User: Which surface of the target does this minibinder cover? The target is an ASCH domain-containing protein from an unclassified Rhodanobacter.

Target sequence: MSTKSARIDYLAAALSAQFPARSVTRTFRMHTERPDSELEPGLFTVLGNGVADYPYEHSDYGPGLDAPAQTELGALRLIVTGQIKLAEGTEGAQVEAAEFDMLADLEAFANAAIGDDKLVTLRLLNARQSAQLDAPYGWIHTEWLLPLLEE

Starting binder: DSRKRTVRLFLENVKEFFPPYADEVDRLIDELENTDTDDPSLRAFVDRAWDVRFRIYEEHKGR

Backbone model:
């Protein structure tokens, strides 16, 4: 198992330990492929999303530019998704509230990470929600950086 | 404190990647050594360290 995969596994285990009432997995699947028992309490999926050569991989290096300098910042890019299924007939605003509850848990996790030397430099970058498109299903999508400081 | 060691390595990486900023980063490393190990103090320092890293990157890419 790669060192990067082990760091992602570690983060997922820490998240699961902090929120034992929720489900946590390393494999994303569409809600139609997940049992209700995983979705109803809210399901986090923790994914690798490459390595950041720079903290901001964006348009400054647009198409046709030379590769960035060889120096690597050594940060693992991560995605944590949340998926939830609420009761039939649940309105979009109630789904939105449940998504904010999942986001609040991830914010609390980011704050608690300061207590763990393997996660102390973890950074939550941004979050997005379903915009009520799939009620009674909800989802969130969050992006993170975790520096690769050893090995 | 192993957490301070990790944050120090984070800052050493910034210095390695952006040598023209070494003096500024060395001052942050010195400040880290004097930061209390309680969670709020370390949280605040790490947040500042990330903000500095993002700013150095933005300034560097303009060169």
């Amino acid at each position: 198992m790669s060192t990067k995969s082990a760091r992602i596994d570690y983060l997922a285990a820490a998240l699961s330990a902090q929120f034992p009432a929720r489900s946590v997995t390393r494999t994303f699947r569409m809600h139609t492929e997940r049992p209700d028992s995983e979705l109803e309490p809210g399901l986090f999926t923790v994914l690798g999303n490459g390595v950041a050569d720079y903290p901001y991989e964006h348009s400054d290096y647009g198409p046709g530019l030379d590769a960035p300098a060889q120096t690597e910042l050594g940060a693992l890019r991560l995605i944590v998704t949340g998926q939830i299924k609420l009761a039939e007939g649940t309105e979009g605003a109630q789904v939105e509230a449940a998504e904010f509850d999942m986001l609040a848990d991830l914010e609390a996790f980011a704050n608690a990470a300061i207590g763990d030397d393997k996660l102390v430099t973890l950074r939550l970058l941004n979050a997005r929600q379903s915009a009520q498109l799939d009620a009674p299903y909800g989802w969130i999508h969050t992006e993170w950086l975790l520096p690769l400081l050893e090995e | 404190d192993s957490r301070k060691r990790t944050v120090r390595l984070f800052l050493e990486n910034v210095k390695e990647f952006f040598p023209p900023y070494a003096d500024e980063v060395d001052r942050l490393i010195d400040e880290l050594e004097n930061t209390d190990t309680d969670d709020p103090s370390l949280r605040a320092f790490v947040d500042r360290a990330w903000d500095v890293r993002f700013r150095i990157y933005e300034e560097h890419k303009g060169r």

Model: The binder's first and third helices cover a largely nonpolar patch formed by the target's helical I114, loop residues V120 and L149, and strand residues L145 and P147. Target D117 and R123 add charged partners. Every structure and outcome here is a prediction, and none comes from measurement.

User: What does F17N do in the binder's first helix?

Model: Predicted binding is about the same. F17 rests against target L73, while asparagine meets target P55, perhaps an even trade. The parent sequence, meaning the best design so far, stays as it is.

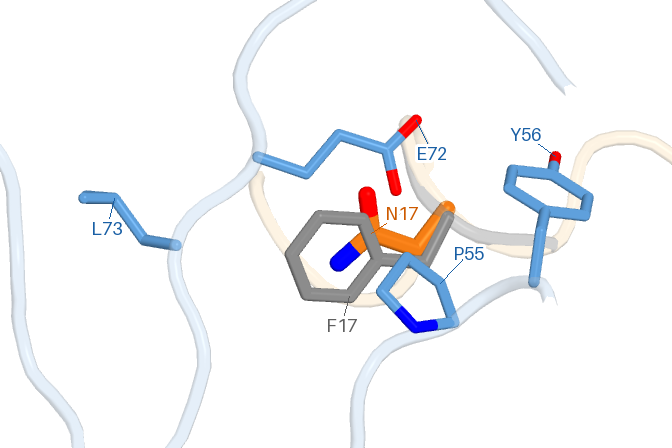
F17N near target P55 and L73, with the old binder overlaid on the new pose; the old side chain is gray, the new orange and the target's residues blue. The close-ups each come from a single predicted structure, whose polar contacts are dashed; some don't hold up in repeat predictions, and the text doesn't count them.

User: And R43A, in the third helix?

Model: It is predicted to bind far more weakly. R43 hydrogen-bonds to the backbone of target A110 and lies against target I114. Alanine has neither that reach nor a side-chain donor, which may be why the variant cannot be placed reliably.

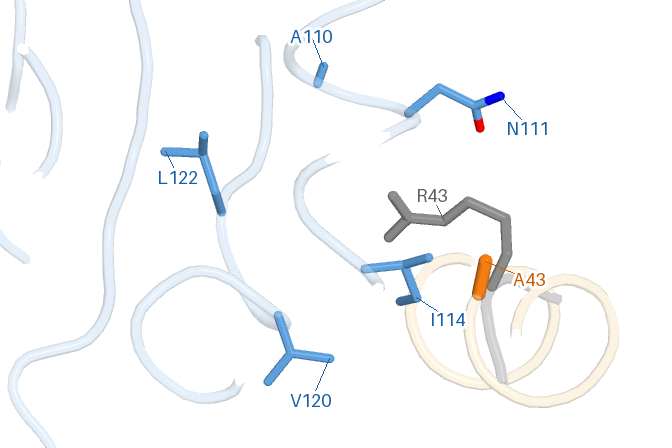
R43A overlaid on the parent pose, near target A110 and I114.

User: What about F10M, F18Y and F54W together?

Model: This step is expected to reduce affinity sharply. Binder F10 touches target T121, P147 and L149, binder F54 touches target L145, and F18, in a binder loop, has no stable partner. The variant's position is uncertain, and no single replacement can be blamed.

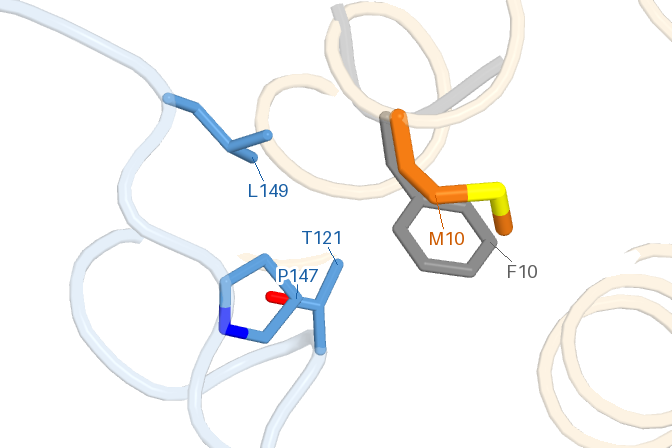
F10M overlaid on the parent pose, near target T121, P147 and L149.

User: What happens with F54P alone?

Model: The modelled interface deteriorates severely, leaving no dependable arrangement. Proline removes the ring that covers target L145 and probably distorts the third helix, since it cannot donate a backbone hydrogen bond.

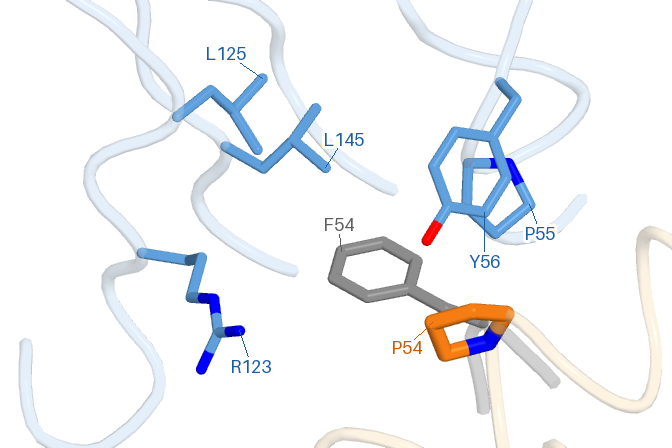
F54P overlaid on the parent pose, near target R123, L125 and L145.

User: And F10V?

Model: It is predicted to diminish binding greatly, and no clear binding mode emerges. Valine is nonpolar but probably too short to span target T121, P147 and L149 as phenylalanine does.

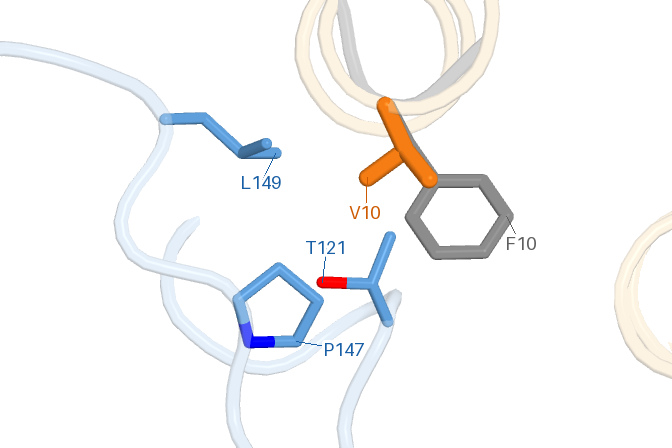
F10V overlaid on the parent pose, beside target T121, P147 and L149.

User: How do S2E, D39L and K61L fare together?

Model: The variant is predicted to bind much more weakly, with no trustworthy placement. Binder S2 hydrogen-bonds to target D117, binder D39 meets target I114, and binder K61 grazes target D60. Glutamate might repel D117, but this step cannot separate the three effects.

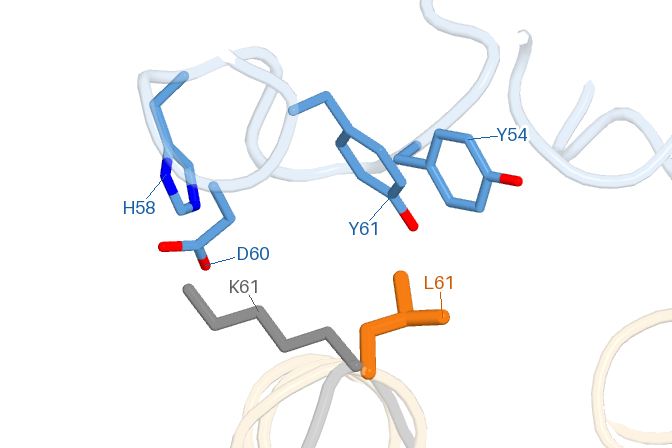
K61L overlaid on the parent pose, near target H58, D60 and Y61.

User: What does Y57K do in the third helix?

Model: It is expected to enhance affinity, and it enters the parent sequence. Tyrosine leans on target Y54, whereas lysine forms a salt bridge with D53 in a target loop, so charge pairing plausibly explains the gain. Binder W50 and F54 also gain packing against target T121 and R123, respectively.

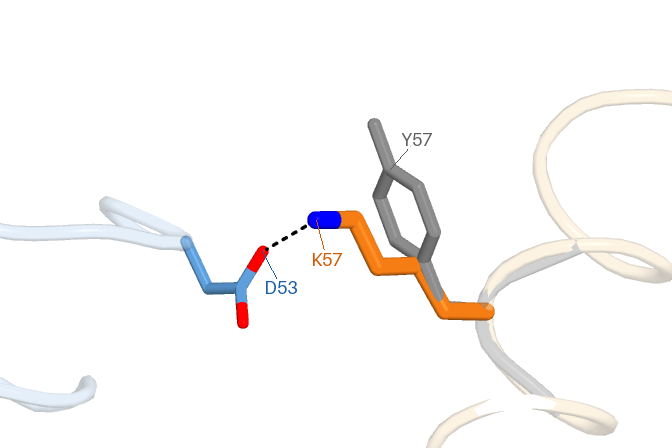
Y57K beside target D53, with the old binder overlaid on the new pose.

User: And F17Q on that background?

Model: Predicted affinity holds roughly level, so the parent sequence keeps F17. The ring's contacts with target P55, L73 and G74 give way to a hydrogen bond with the backbone of target D53, which may compensate.

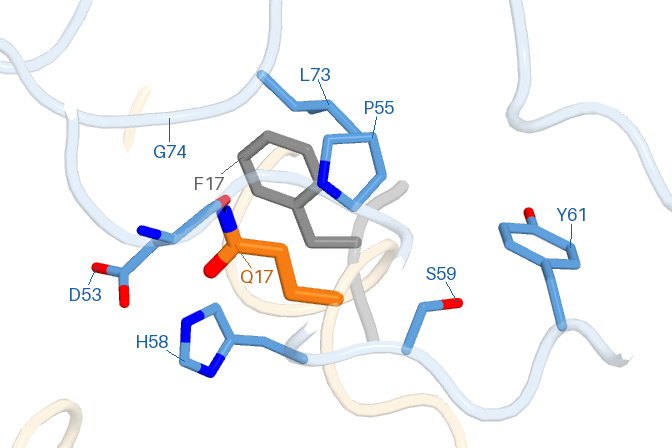
F17Q among target D53, P55, L73 and G74.

User: What about N13Q, in the first helix?

Model: The modelled interface improves, and Q13 is carried forward. Asparagine only brushes target L73, L148 and L149. Glutamine hydrogen-bonds to the backbones of target L73, G74 and L148 and nestles against G74 and L149. Its extra methylene apparently brings the amide within reach of these loops.

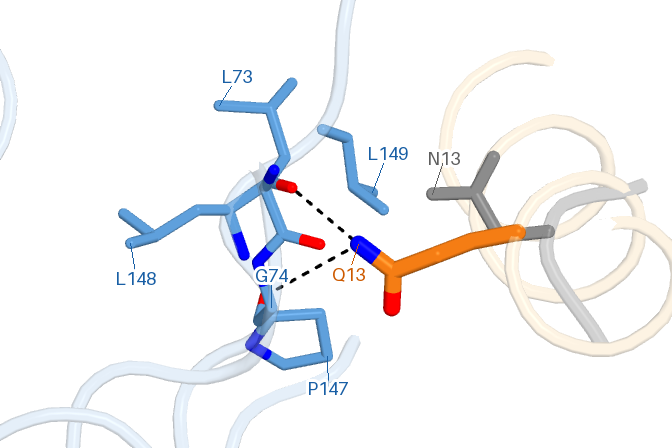
N13Q with target L73, G74, L148 and L149.

User: And E16R, a turn further along?

Model: It is predicted to bind more weakly and is dropped. Glutamate skims target T71, and arginine finds no lasting partner, so the contacts do not explain the loss.

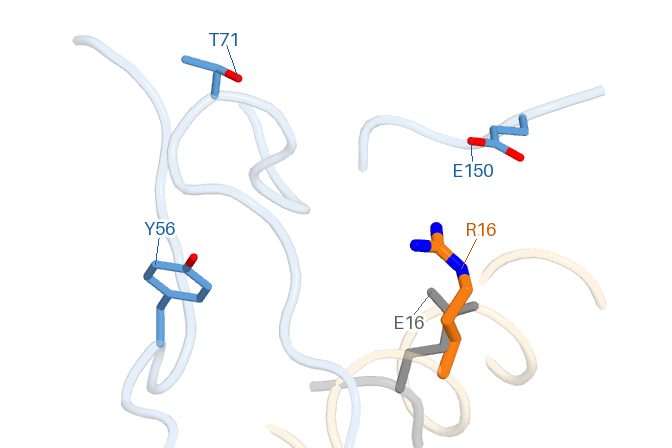
E16R near target Y56, T71 and E150.

User: What comes of combining F10L, F18H and D39H?

Model: Expected affinity falls steeply. Binder L10 keeps target T121 and P147 but loses L149, while binder H18 grazes target Y61. Binder H39 retains target I114 and adds packing and a backbone hydrogen bond at target N111. The smaller side chain at position 10 is a plausible cause, echoing F10V, but it is not isolated.

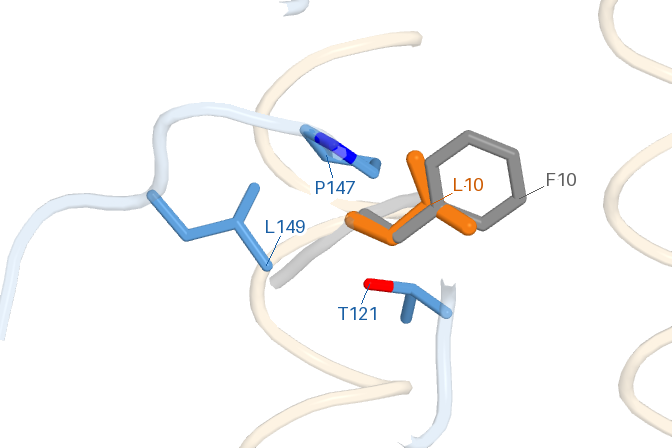
F10L with target T121, P147 and L149.

User: How about F17M?

Model: Modelled binding hardly shifts, and the parent sequence stands. Methionine touches target D53 in place of L73 and G74, again suggesting a tolerant position with several possible partners.

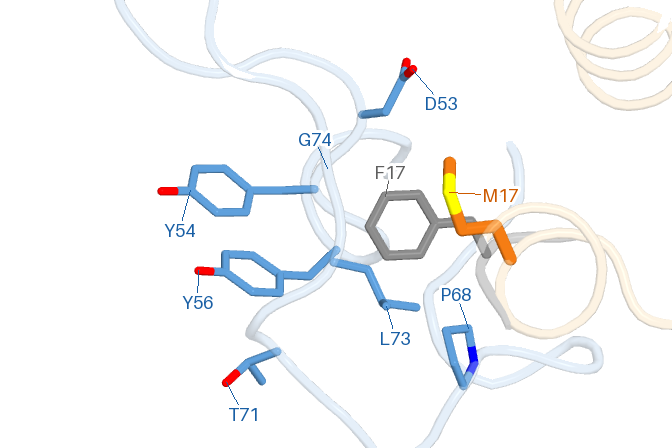
F17M near target D53, L73 and G74.

User: And V7Q, in the first helix?

Model: This replacement is predicted to diminish binding markedly. Valine sits against target V120, while glutamine loses that contact and scarcely reaches target T121. A polar amide seems poorly suited to this nonpolar spot.

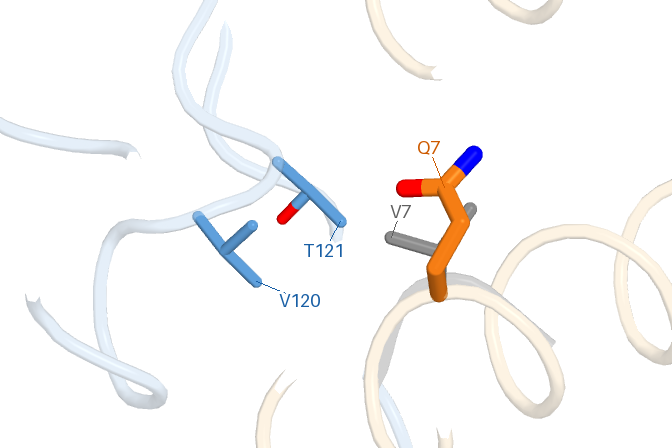
V7Q beside target V120 and T121.

User: What do F10W, F17Q and D39N do together?

Model: The variant is predicted to bind more tightly, and all three join the parent sequence. Binder W10 keeps target T121, P147 and L149, and binder N39 keeps target I114. Binder Q17 gives up target L73 and G74 for a faint touch on target D53. Binder L9 also loses target L149, and binder Q13 loses its bond to target G74. The larger ring may fill its site better, but the contacts neither explain the gain nor single out a replacement.

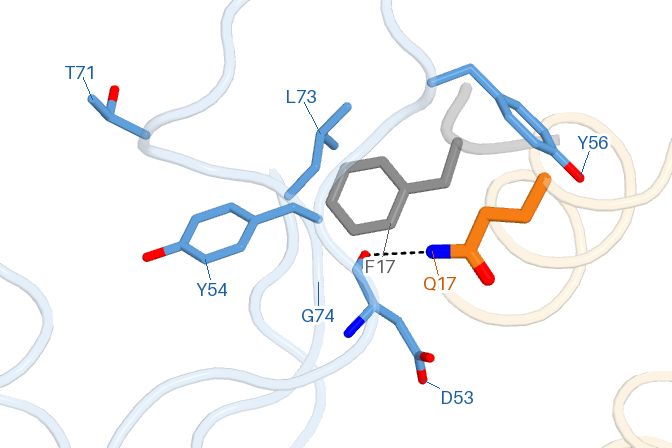
F17Q with target D53, L73 and G74.

User: What about R5Y, W10Y and D47K?

Model: The modelled interface deteriorates badly, and the binder has no reliable position. In the parent sequence, R5 brushes target E151, W10 covers the site around target P147, and D47 forms a salt bridge with target R123. Lysine could turn that attraction into repulsion, though the other replacements may contribute.

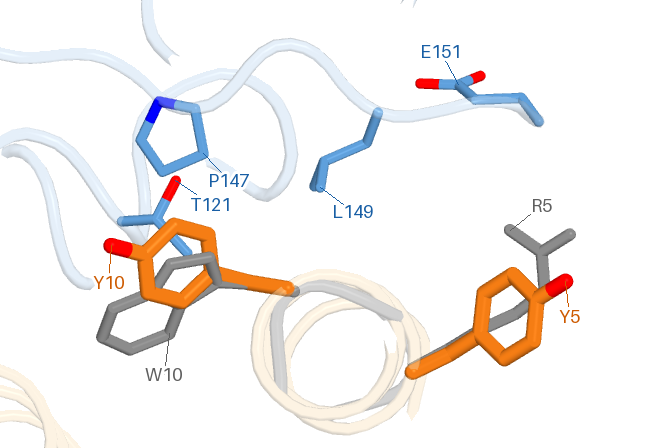
W10Y and R5Y overlaid on the parent pose, near target T121, P147, L149 and E151.

User: And R3Y, early in the first helix?

Model: It is expected to reduce affinity greatly. Arginine hydrogen-bonds to the backbone of target I114 and lies along target G115, D117 and V120. Tyrosine shifts the bond to G115 and exchanges V120 for target D116. Binder Q17 gains packing on target P55, as do binder R53 and K57 on target D53, but to no avail. Losing a positive charge near the target's aspartates may matter.

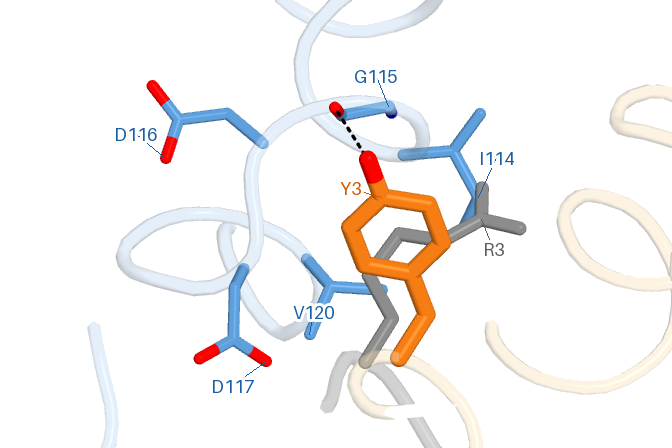
R3Y with target I114, G115, D116, D117 and V120.

User: What happens with R3A, W50Y and R53D?

Model: The combination is predicted to bind far more weakly, with no convincing placement. Alanine removes the arginine side chain just described. Binder W50 hydrogen-bonds to the backbone of target T121 and covers target R123, L145 and P147, which tyrosine may not reproduce. Binder R53 forms a salt bridge with target D53, where aspartate would face a like charge. Any of these could contribute.

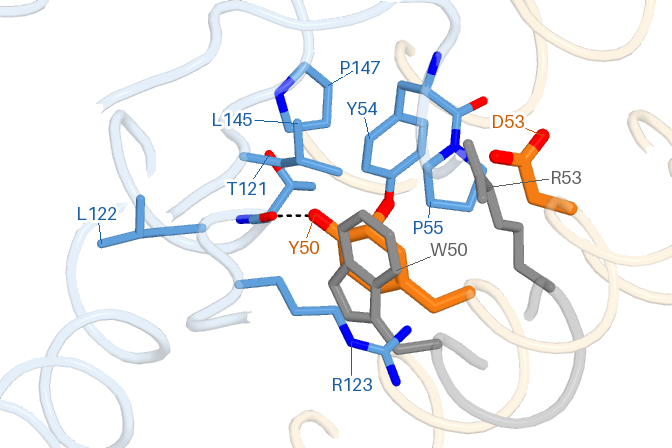
W50Y and R53D near target Y54, T121, R123, L145 and P147.

User: Which design is best overall, and what does this target want?

Model: The best carries F10W, N13Q, F17Q, D39N and Y57K, and is predicted to bind far more tightly than the starting binder.

Final binder: DSRKRTVRLWLEQVKEQFPPYADEVDRLIDELENTDTDNPSLRAFVDRAWDVRFRIKEEHKGR

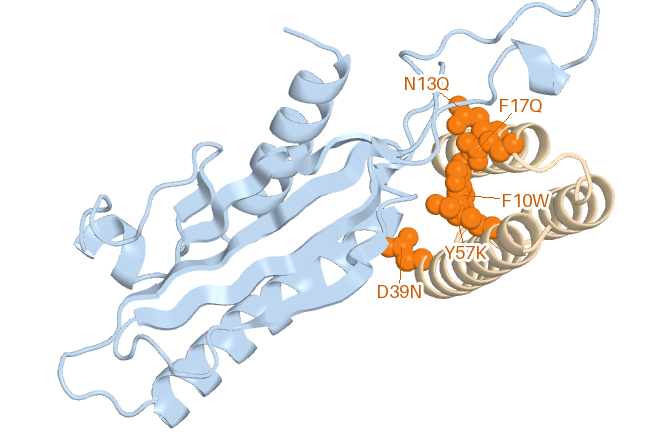
The final complex, with the target pale blue, the binder pale orange and side chains that differ from the start as orange spheres.

In the binder's first helix, the predictions favor arginine at 3 by target I114 and D117, nonpolar valine at 7 against target V120, phenylalanine or tryptophan at 10 over target P147 and L149, and glutamine at 13 reaching the backbone of target L148. Position 17 tolerates varied side chains.

In the third helix, they favor arginine at 43 for the backbone of target A110 and lysine at 57 opposite target D53. The modelled interface also rests on binder W50 and F54 over target L145, binder D47 and D51 paired with target R123, and binder R53 paired with target D53, though their individual importance is less certain.

The predictions argue against shrinking binder positions 10 or 43, and against tyrosine at 3, glutamine at 7, arginine at 16 or proline at 54. Reversing the charges at 47 or 53 also looks risky, although that evidence comes only from combined replacements.